The target is a protein-tyrosine-phosphatase from Halomonadaceae, possibly a single domain of the full protein. The site was made up mostly of loops, with a few helical residues, and offered a mix of hydrophobic side chains, polar groups and positive charge.

Target sequence: MFDSILVVCSGNLCRSPVATALLQVRLPGRVIRSAGLSANLQEGLGVASTARELAEADGLNVQHHRSRSLRREWLENVDLVLVMTESQRLAIGDMAPEATGRTFLFGRWLEGGGPQGVEIPDPYRKSRESYIHVHRLLVNAADEWQRKITL

Starting design, an 84-residue minibinder: NEEKERLLKEVKEVVENEEKMSEEEVKEFMKDFIRRIFYDAQNAIEFYSKLKKKTLIEILKFTLEHGRMPDEDELDKIIEEYNN

Predicted starting complex, target first:
């Protein structure tokens, strides 16, 4: 019964906006939003162009996304916080220790990862193939979250 | 935003003193700056470390003028124009 979900990555440009769109399609009726741990001098930017192209080819609409820095207050009343890497999970715990029990990797249910799940790598300024790999991980992870939440 | 204002003040100092700075000094500033902007900066550091001093200075001038880093399209334009 997770009605509010906050998806976090580093810059809110390559991973969390696409993950959010994937979840919004799969979990209608929930409030799903995104932020970046470090969007300081990078606020107000759209999804990175390669990530946007892959999302649009998958039928997602991310054109209105504008990057933003995570504020601690946003962690207080969300049911789930979903992050891309273990380092990001620990950063959320440092910022808001009370959120630790509801903070998980976006790739938590994917096979082949450690105890916390599969980390979703940062494709920033890497090849198109890296973006394709990340997009596939995001799709598969969103499918698993849909299955877990709607059971 | 005190962190944003502090970062922009540092950028201003580099831009104003760039003629007195070596390429290595500008690259070292940029590396430290990127670490403070990106939570997980490794890819960004690798990318920016390949740019020439002139290009890095133009990126910093953009940042000072706009109060934000260039987006990917803006960055690509700066690189195309200045990273020769």
């Amino acid at each position: 019964m997770f009605d509010s979900i906050l998806v976090v990555c580093s810059g809110n440009l390559c991973r969390s906006p696409v993950a959010t769109a994937l979840l919004q399609v799969r979990l209608p009726g929930r409030v799903i939003r995104s932020a970046g741990l470090s969007a300081n001098l990078q606020e107000g930017l759209g999804v990175a162009s390669t990530a946007r192209e892959l999302a649009e080819a998958d039928g997602l609409n991310v054109q209105h996304h504008r990057s933003r820095s995570l504020r601690r207050e946003w962690l207080e009343n969300v049911d789930l916080v979903l992050v891309m890497t273990e380092s990001q999970r620990l950063a959320i715990g440092d910022m808001a220790p009370e959120a630790t029990g509801r903070t998980f990797l976006f790739g938590r249910w994917l096979e082949g990862g450690g105890p916390q799940g599969v980390e979703i790598p940062d494709p920033y300024r890497k090849s198109r193939e890296s973006y394709i790999h990340v997009h596939r991980l995001l799709v598969n992870a969103a499918d698993e979250w849909q299955r877990k939440i709607t059971l | 935003n005190e962190e944003k204002e502090r970062l922009l003040k540092e950028v201003k100092e580099v831009v104003e003193n760039e003629e007195k700075m070596s390429e290595e000094e500008v690259k070292e500033f940029m590396k430290d700056f990127i670490r403070r902007i990106f939570y997980d900066a490794q890819n960004a550091i690798e990318f920016y470390s390949k740019l020439k001093k002139k290009t890095l200075i133009e990126i910093l001038k953009f940042t000072l003028e706009h109060g934000r880093m260039p987006d990917e399209d803006e960055l690509d334009k700066i690189i195309e124009e200045y990273n020769n």

All structures and binding outcomes here were computed predictions, and none was measured. Each candidate was made by mutating the template, meaning the best binder up to that point.

The first candidate was N43Y+L75W. Asn43, in binder helix 3, hydrogen-bonded to the backbone of target Asp122 and Tyr124 and lay against Tyr124 and Lys126, while Leu75 in helix 5 only grazed the target. The candidate came out far behind in the prediction. It had no reliable binding geometry, so there were no new contacts to interpret, and either bulky ring could have been responsible.

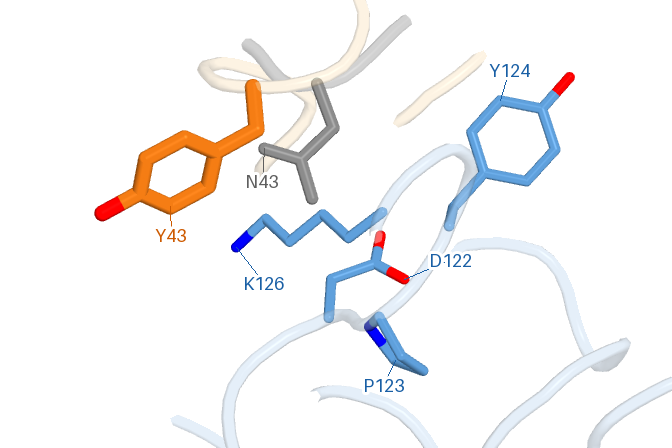
N43Y near target Asp122, Tyr124 and Lys126, with the old side chain gray, the new one orange and target residues blue. Only one of the repeated predictions is pictured each time, with dashes for its possible hydrogen bonds; only those that persist from model to model count as bonds in the text.

F38W+D40E changed the binder loop before helix 3, where Phe38 rested against target Gln42 and Tyr124 and Asp40 made a backbone hydrogen bond to target Ser10. This pair came out ahead and became the template. Trp38 kept the old ring's partners, reached target Leu13 and hydrogen-bonded to Ser10, while Glu40 bonded to target Thr85, Ser87 and Gln88. The indole's added donor and glutamate's longer reach both plausibly suited this polar patch, though their contributions could not be separated.

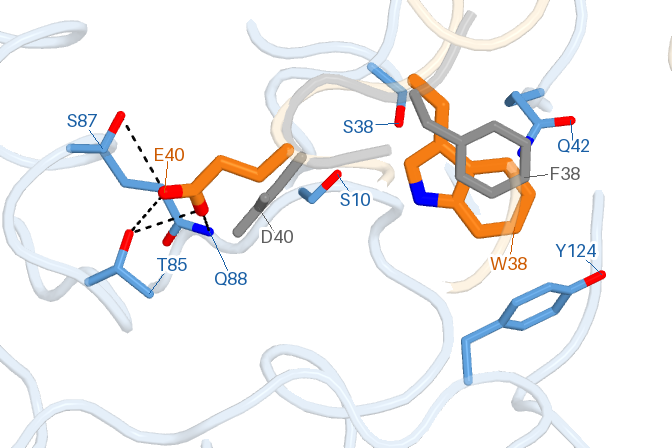
F38W+D40E with target Ser10, Gln42, Thr85, Ser87, Gln88 and Tyr124.

N43L+L75W again replaced the asparagine bonded to the target backbone and the leucine that skimmed target Tyr124 and Arg125. The prediction put it far behind the new template, with no dependable placement of the binder. A leucine side chain cannot make asparagine's hydrogen bonds, but Trp75 remained an equally possible cause.

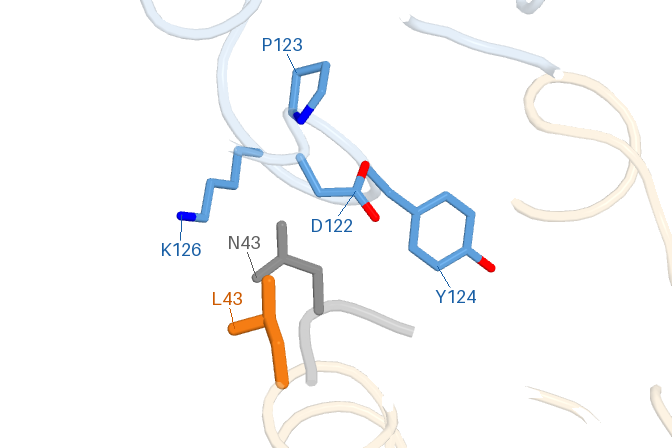
N43L beside target Asp122, Pro123, Tyr124 and Lys126.

In Y39I+E40T, both mutations fell in the binder's loop. Tyr39 had touched target Leu37, Gln88 and Ala91 and hydrogen-bonded to Ser87, and Glu40 had bonded to target Thr85, Ser87 and Gln88. The candidate came out behind. Ile39 kept a backbone bond to target Ser10 and sat against Leu37 and Ser38, while Thr40 bonded to target Ser10 and Gln88. Both shorter side chains apparently fell short of target Ser87.

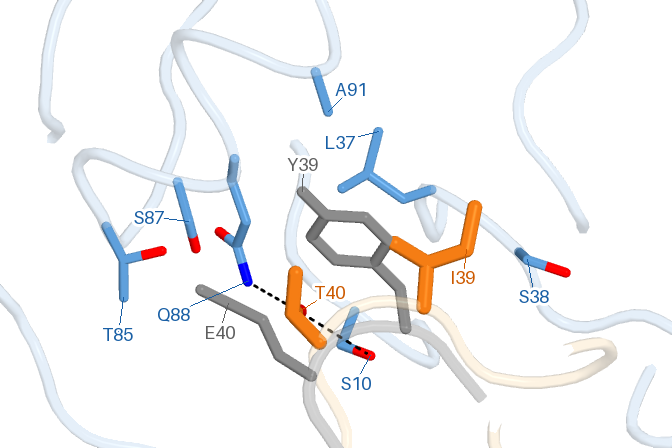
Y39I+E40T among target Ser10, Leu37, Thr85, Ser87 and Gln88.

Next came R36E+A44S. Arg36 in binder helix 2 brushed target Ala39, and Ala44 in helix 3 sat against target Tyr124. This one finished behind in the prediction. Glu36 had only marginal contact with target Ser38, as did Ser44 with target Tyr124. A methyl may have suited that ring better than a hydroxyl, although the charge reversal could also have mattered.

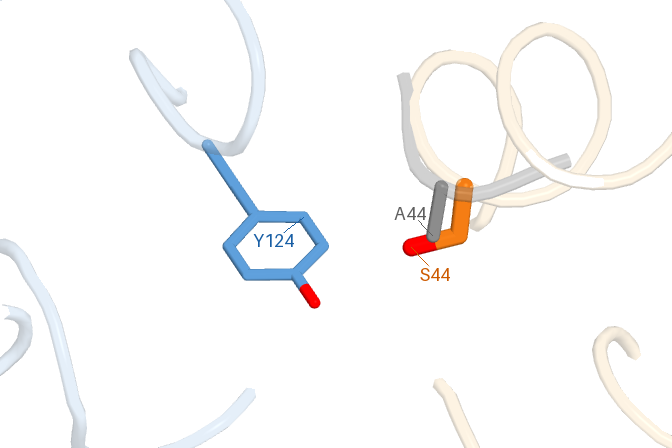
A44S next to target Tyr124.

K4Y+M69F altered binder residues around target Leu41. Lys4 in helix 1 touched it and neighboring Asn40, while Met69, in the loop before helix 5, bonded to its backbone and lay against it and Gln42. The result was behind the template. Tyr4 still met target Leu41, but Phe69 retained only the backbone bond, suggesting that a rigid ring fitted there less well than a flexible chain.

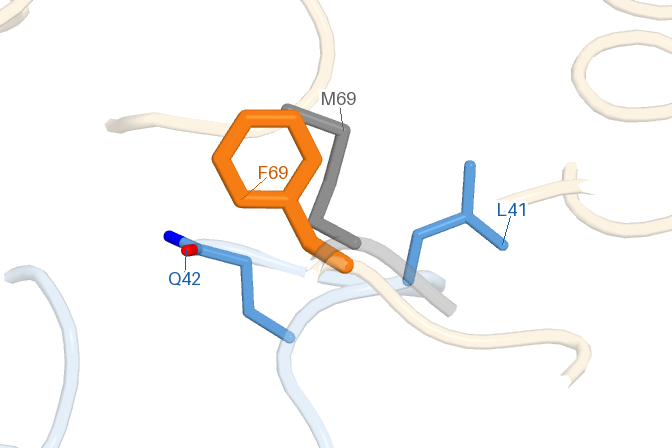
M69F with target Leu41 and Gln42.

L8Y+R68I replaced helix 1's Leu8, which contacted target Leu41, and the loop residue Arg68, which contacted target Leu45. It came out about level, and the template stayed. Tyr8 kept the same partner and Ile68 spread across target Glu43, Gly44 and Leu45, while binder Glu40 lost its bond to target Ser87. Both positions seemed to tolerate another side chain with nonpolar surface to offer.

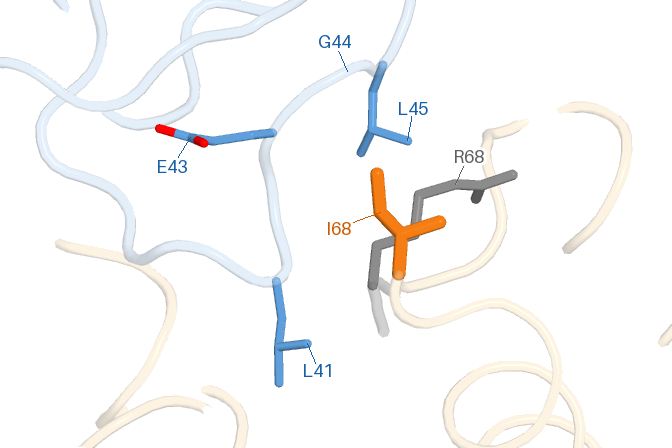
R68I alongside target Leu41, Glu43, Gly44 and Leu45.

E3A+Y39L combined a mutation at Glu3, on the fringe of the interface in helix 1, with one at the tyrosine that spanned from target Leu37 to Ser87. In the prediction it fell far behind. Ala3 made no lasting contact, and Leu39 held only target Leu37 and the backbone bond to Ser10. Losing the reach to the target helix carrying Ser87, Gln88 and Ala91 was the likelier cause.

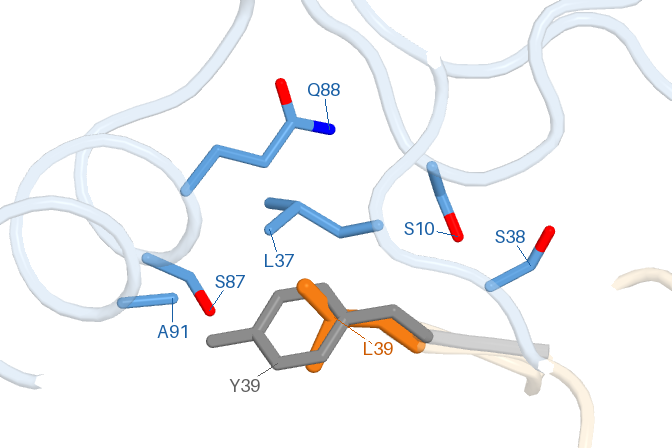
Y39L with target Ser10, Leu37, Ser87, Gln88 and Ala91.

Y39H+F47W exchanged that same tyrosine and helix 3's Phe47, which lay against target Arg125, for other aromatics. The candidate came out behind. His39 still touched target Leu37 and bonded to Ser87, but missed the Ser87 backbone, Gln88 and Ala91. Binder Glu40 also lost its bond to that serine, while Trp47 stayed on the arginine. Histidine was probably too short to stand in fully for tyrosine.

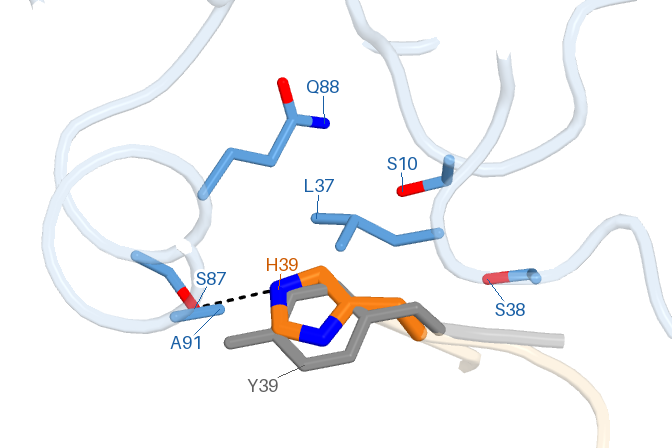
Y39H with target Ser10, Leu37, Ser38 and Ser87.

In R68W+E72L, the outgoing residues were Arg68, against target Leu45, and helix 5's Glu72, which touched target Ala48 and hydrogen-bonded to Ser49. This pair landed far behind in the prediction. Trp68 hardly reached target Leu41 or Leu45, and Leu72 lay against target Ala48, Tyr124 and Arg125 without hydrogen bonds. Weaker packing at 68, the loss of a polar anchor at 72, or both could explain it.

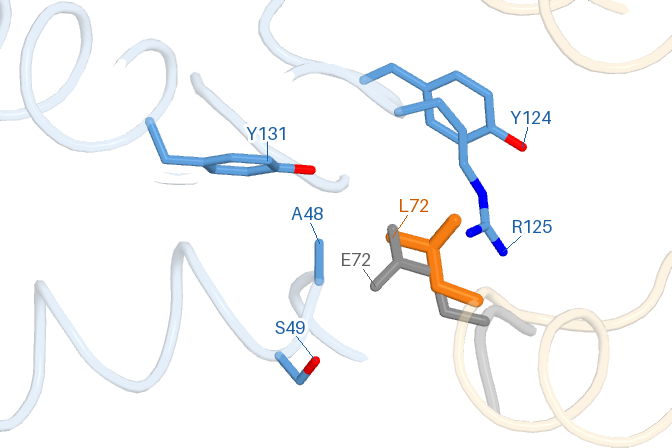
E72L amid target Ala48, Ser49, Tyr124 and Arg125.

E3M+N43D changed the peripheral Glu3 along with Asn43, the binder's link to the backbone of target Asp122 and Tyr124. It came out behind the template. Met3 found no stable partner, and Asp43 traded the backbone bonds for a salt bridge to target Lys126, which lost its bridge to binder Glu46. Aspartate has nearly asparagine's shape but lacks its donor, which pointed to the amide as the useful feature.

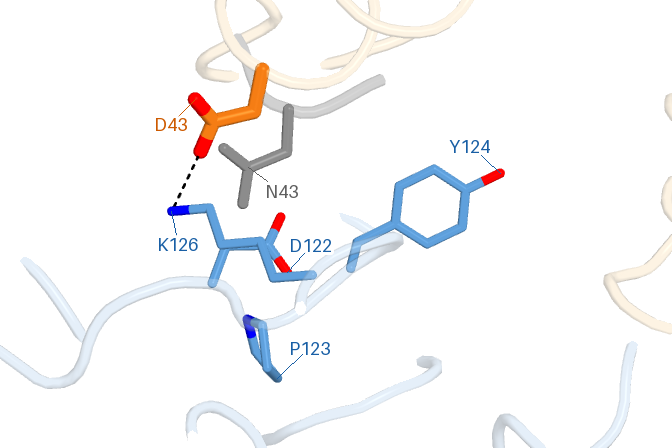
N43D near target Asp122, Tyr124 and Lys126.

Y39P+N43S replaced both the tyrosine bonded to target Ser87 and the asparagine bonded to target Asp122 and Tyr124. The prediction placed it far behind. Pro39 touched target Leu37 and Ser38 but no longer reached the Ser87 helix. Ser43 kept the bond to target Asp122 without the one to Tyr124, and binder Glu46 lost its salt bridge. Weakening both patches at once probably accounted for the large drop.

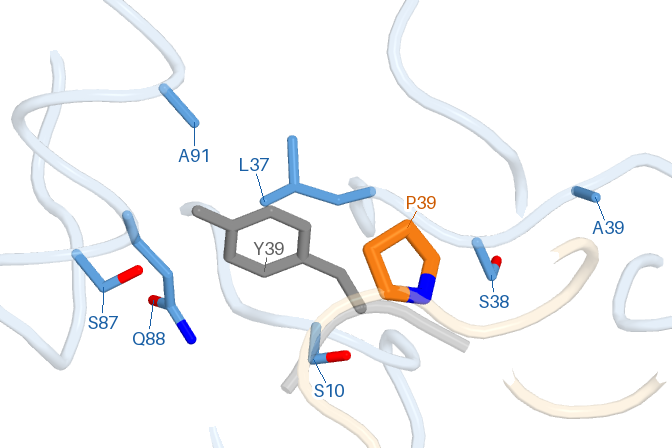
Y39P with target Ser10, Leu37, Ser38 and Ser87.

N43F+P70M paired another substitution of the backbone-binding Asn43 with one at Pro70, a binder loop residue with no consistent target contact. This candidate came out far behind. Phe43 touched only target Lys126, the salt bridge from binder Glu46 disappeared, and Met70 just skimmed target Leu45. A nonpolar ring presumably could not make up for the amide's hydrogen bonds.

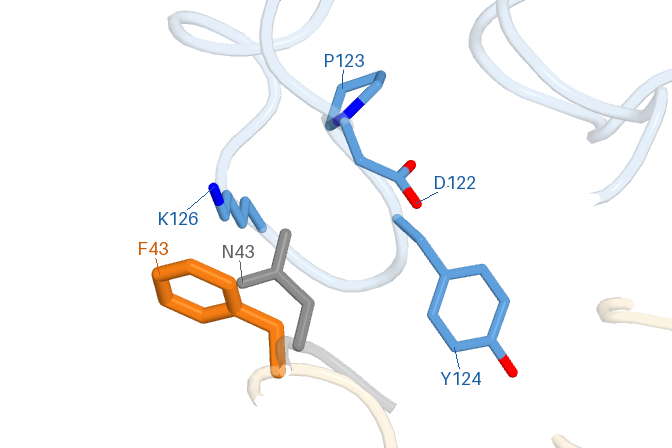
N43F beside target Asp122, Tyr124 and Lys126.

With F33N+N43S, the binder gave up helix 2's Phe33, which pressed against target Leu41, as well as Asn43 on the target's Tyr124 loop. It ended far behind in the prediction. Asn33 and Ser43 were each left in only faint contact with the old partners, so lost hydrophobic cover and lost hydrogen bonds may both have contributed.

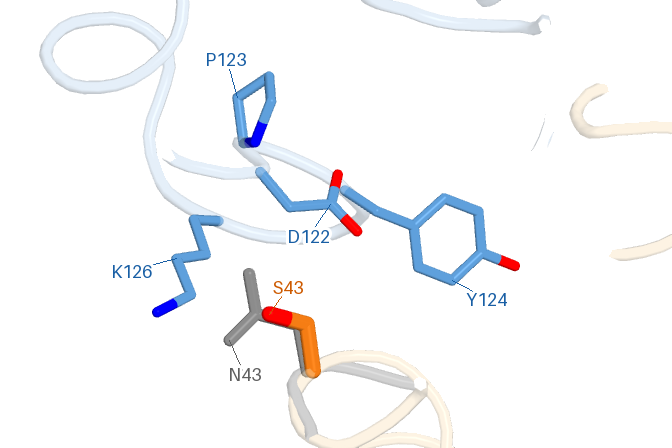
N43S near target Asp122, Pro123, Tyr124 and Lys126.

N43L+F47Y changed neighboring turns of helix 3, where Asn43 held the target backbone and Phe47 met target Arg125. The pair came out far behind. Tyr47 added a hydrogen bond to that arginine, but Leu43 merely rested against target Asp122 and Lys126, and binder Ala44 and Glu46 lost their contacts. Every candidate lacking Asn43 had fallen behind, whatever the accompanying mutation, which strongly suggested that its amide positioned this helix.

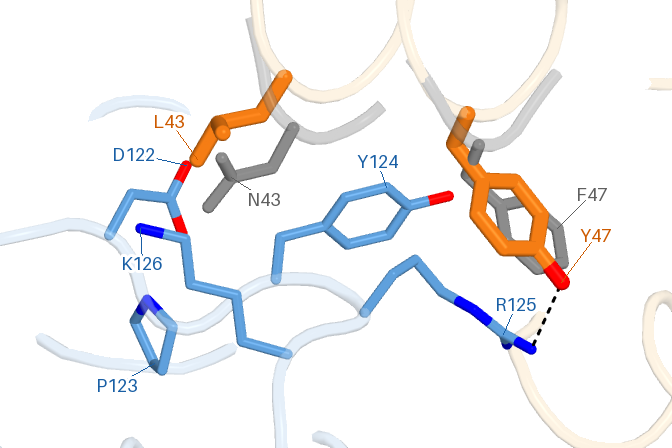
N43L+F47Y with target Asp122, Tyr124, Arg125 and Lys126.

F47H+M69L replaced the ring against target Arg125 and the methionine against target Leu41 and Gln42. It came out ahead in the prediction and was carried forward as the template. His47 stayed on the arginine, and Leu69 kept the backbone bond to target Leu41 and the contact with Gln42. Binder Glu72 left target Ala48 and Ser49 for a salt bridge with Arg125 and a hydrogen bond to Tyr131. That rearrangement may explain the gain, since the mutated residues added no contacts, but neither mutation could be credited alone.

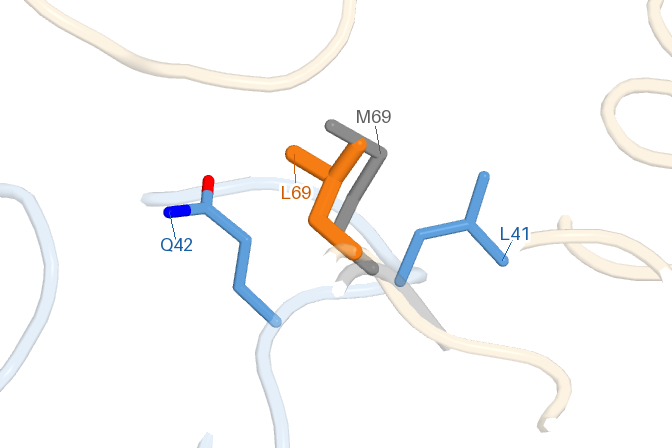
M69L with target Leu41 and Gln42.

T63I+D71S changed Thr63 in binder helix 4, which grazed target Leu41, and the loop residue Asp71, which lay against target Leu45. The prediction had it about level, so the template was kept. Neither new side chain made a persistent target contact, implying that the old contacts had contributed little.

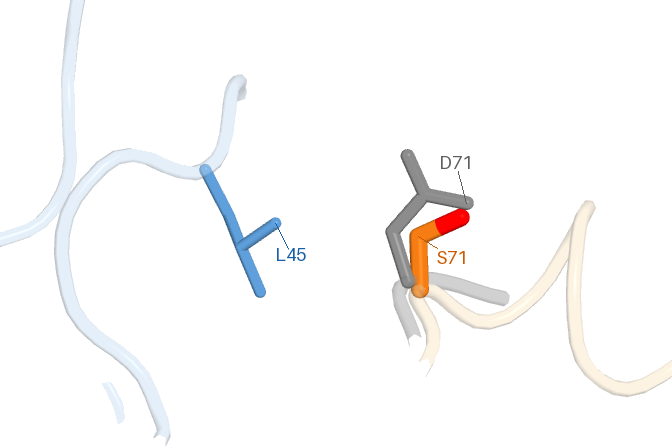
D71S near target Leu45.

The best design overall carried F38W+D40E+F47H+M69L. It came out ahead of the starting design, with a confidently predicted interface.

Final sequence: NEEKERLLKEVKEVVENEEKMSEEEVKEFMKDFIRRIWYEAQNAIEHYSKLKKKTLIEILKFTLEHGRLPDEDELDKIIEEYNN

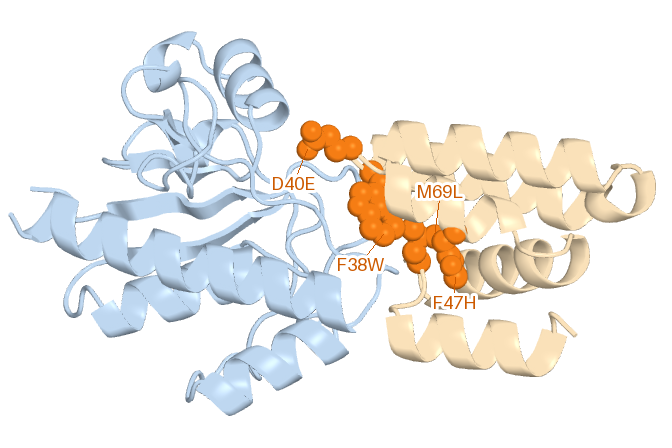
The final complex, with the target pale blue, the binder pale orange and side chains that differ from the start as orange spheres.

For this target, the predictions favored a binder anchored by Tyr39 and Asn43: a long, hydroxyl-bearing aromatic to reach the target's Ser87 helix, and a small neutral amide to bond to the backbone of target Asp122 and Tyr124. Beside them, they preferred Trp38 with Glu40, a pair that hydrogen-bonded to target Ser10, Thr85 and Gln88. Because mutations always came in pairs, these assignments to single positions remained inferences.

The favored design also surrounded target Leu41 with the binder's hydrophobic Leu7, Leu8, Phe33 and Ile37, and bonded to its backbone through an aliphatic residue at 69. Binder Ala44 fitted against target Tyr124, and binder His47 against target Arg125. Acidic binder residues met the positive charge of that loop, with Glu46 at target Lys126 and Glu72 and Asp76 at target Arg125. The predictions argued against shortening Tyr39 or replacing Asn43 and, more tentatively, against polar residues at binder positions 33 and 44, a nonpolar one at 72, and bulky aromatics at 68, 69 and 75.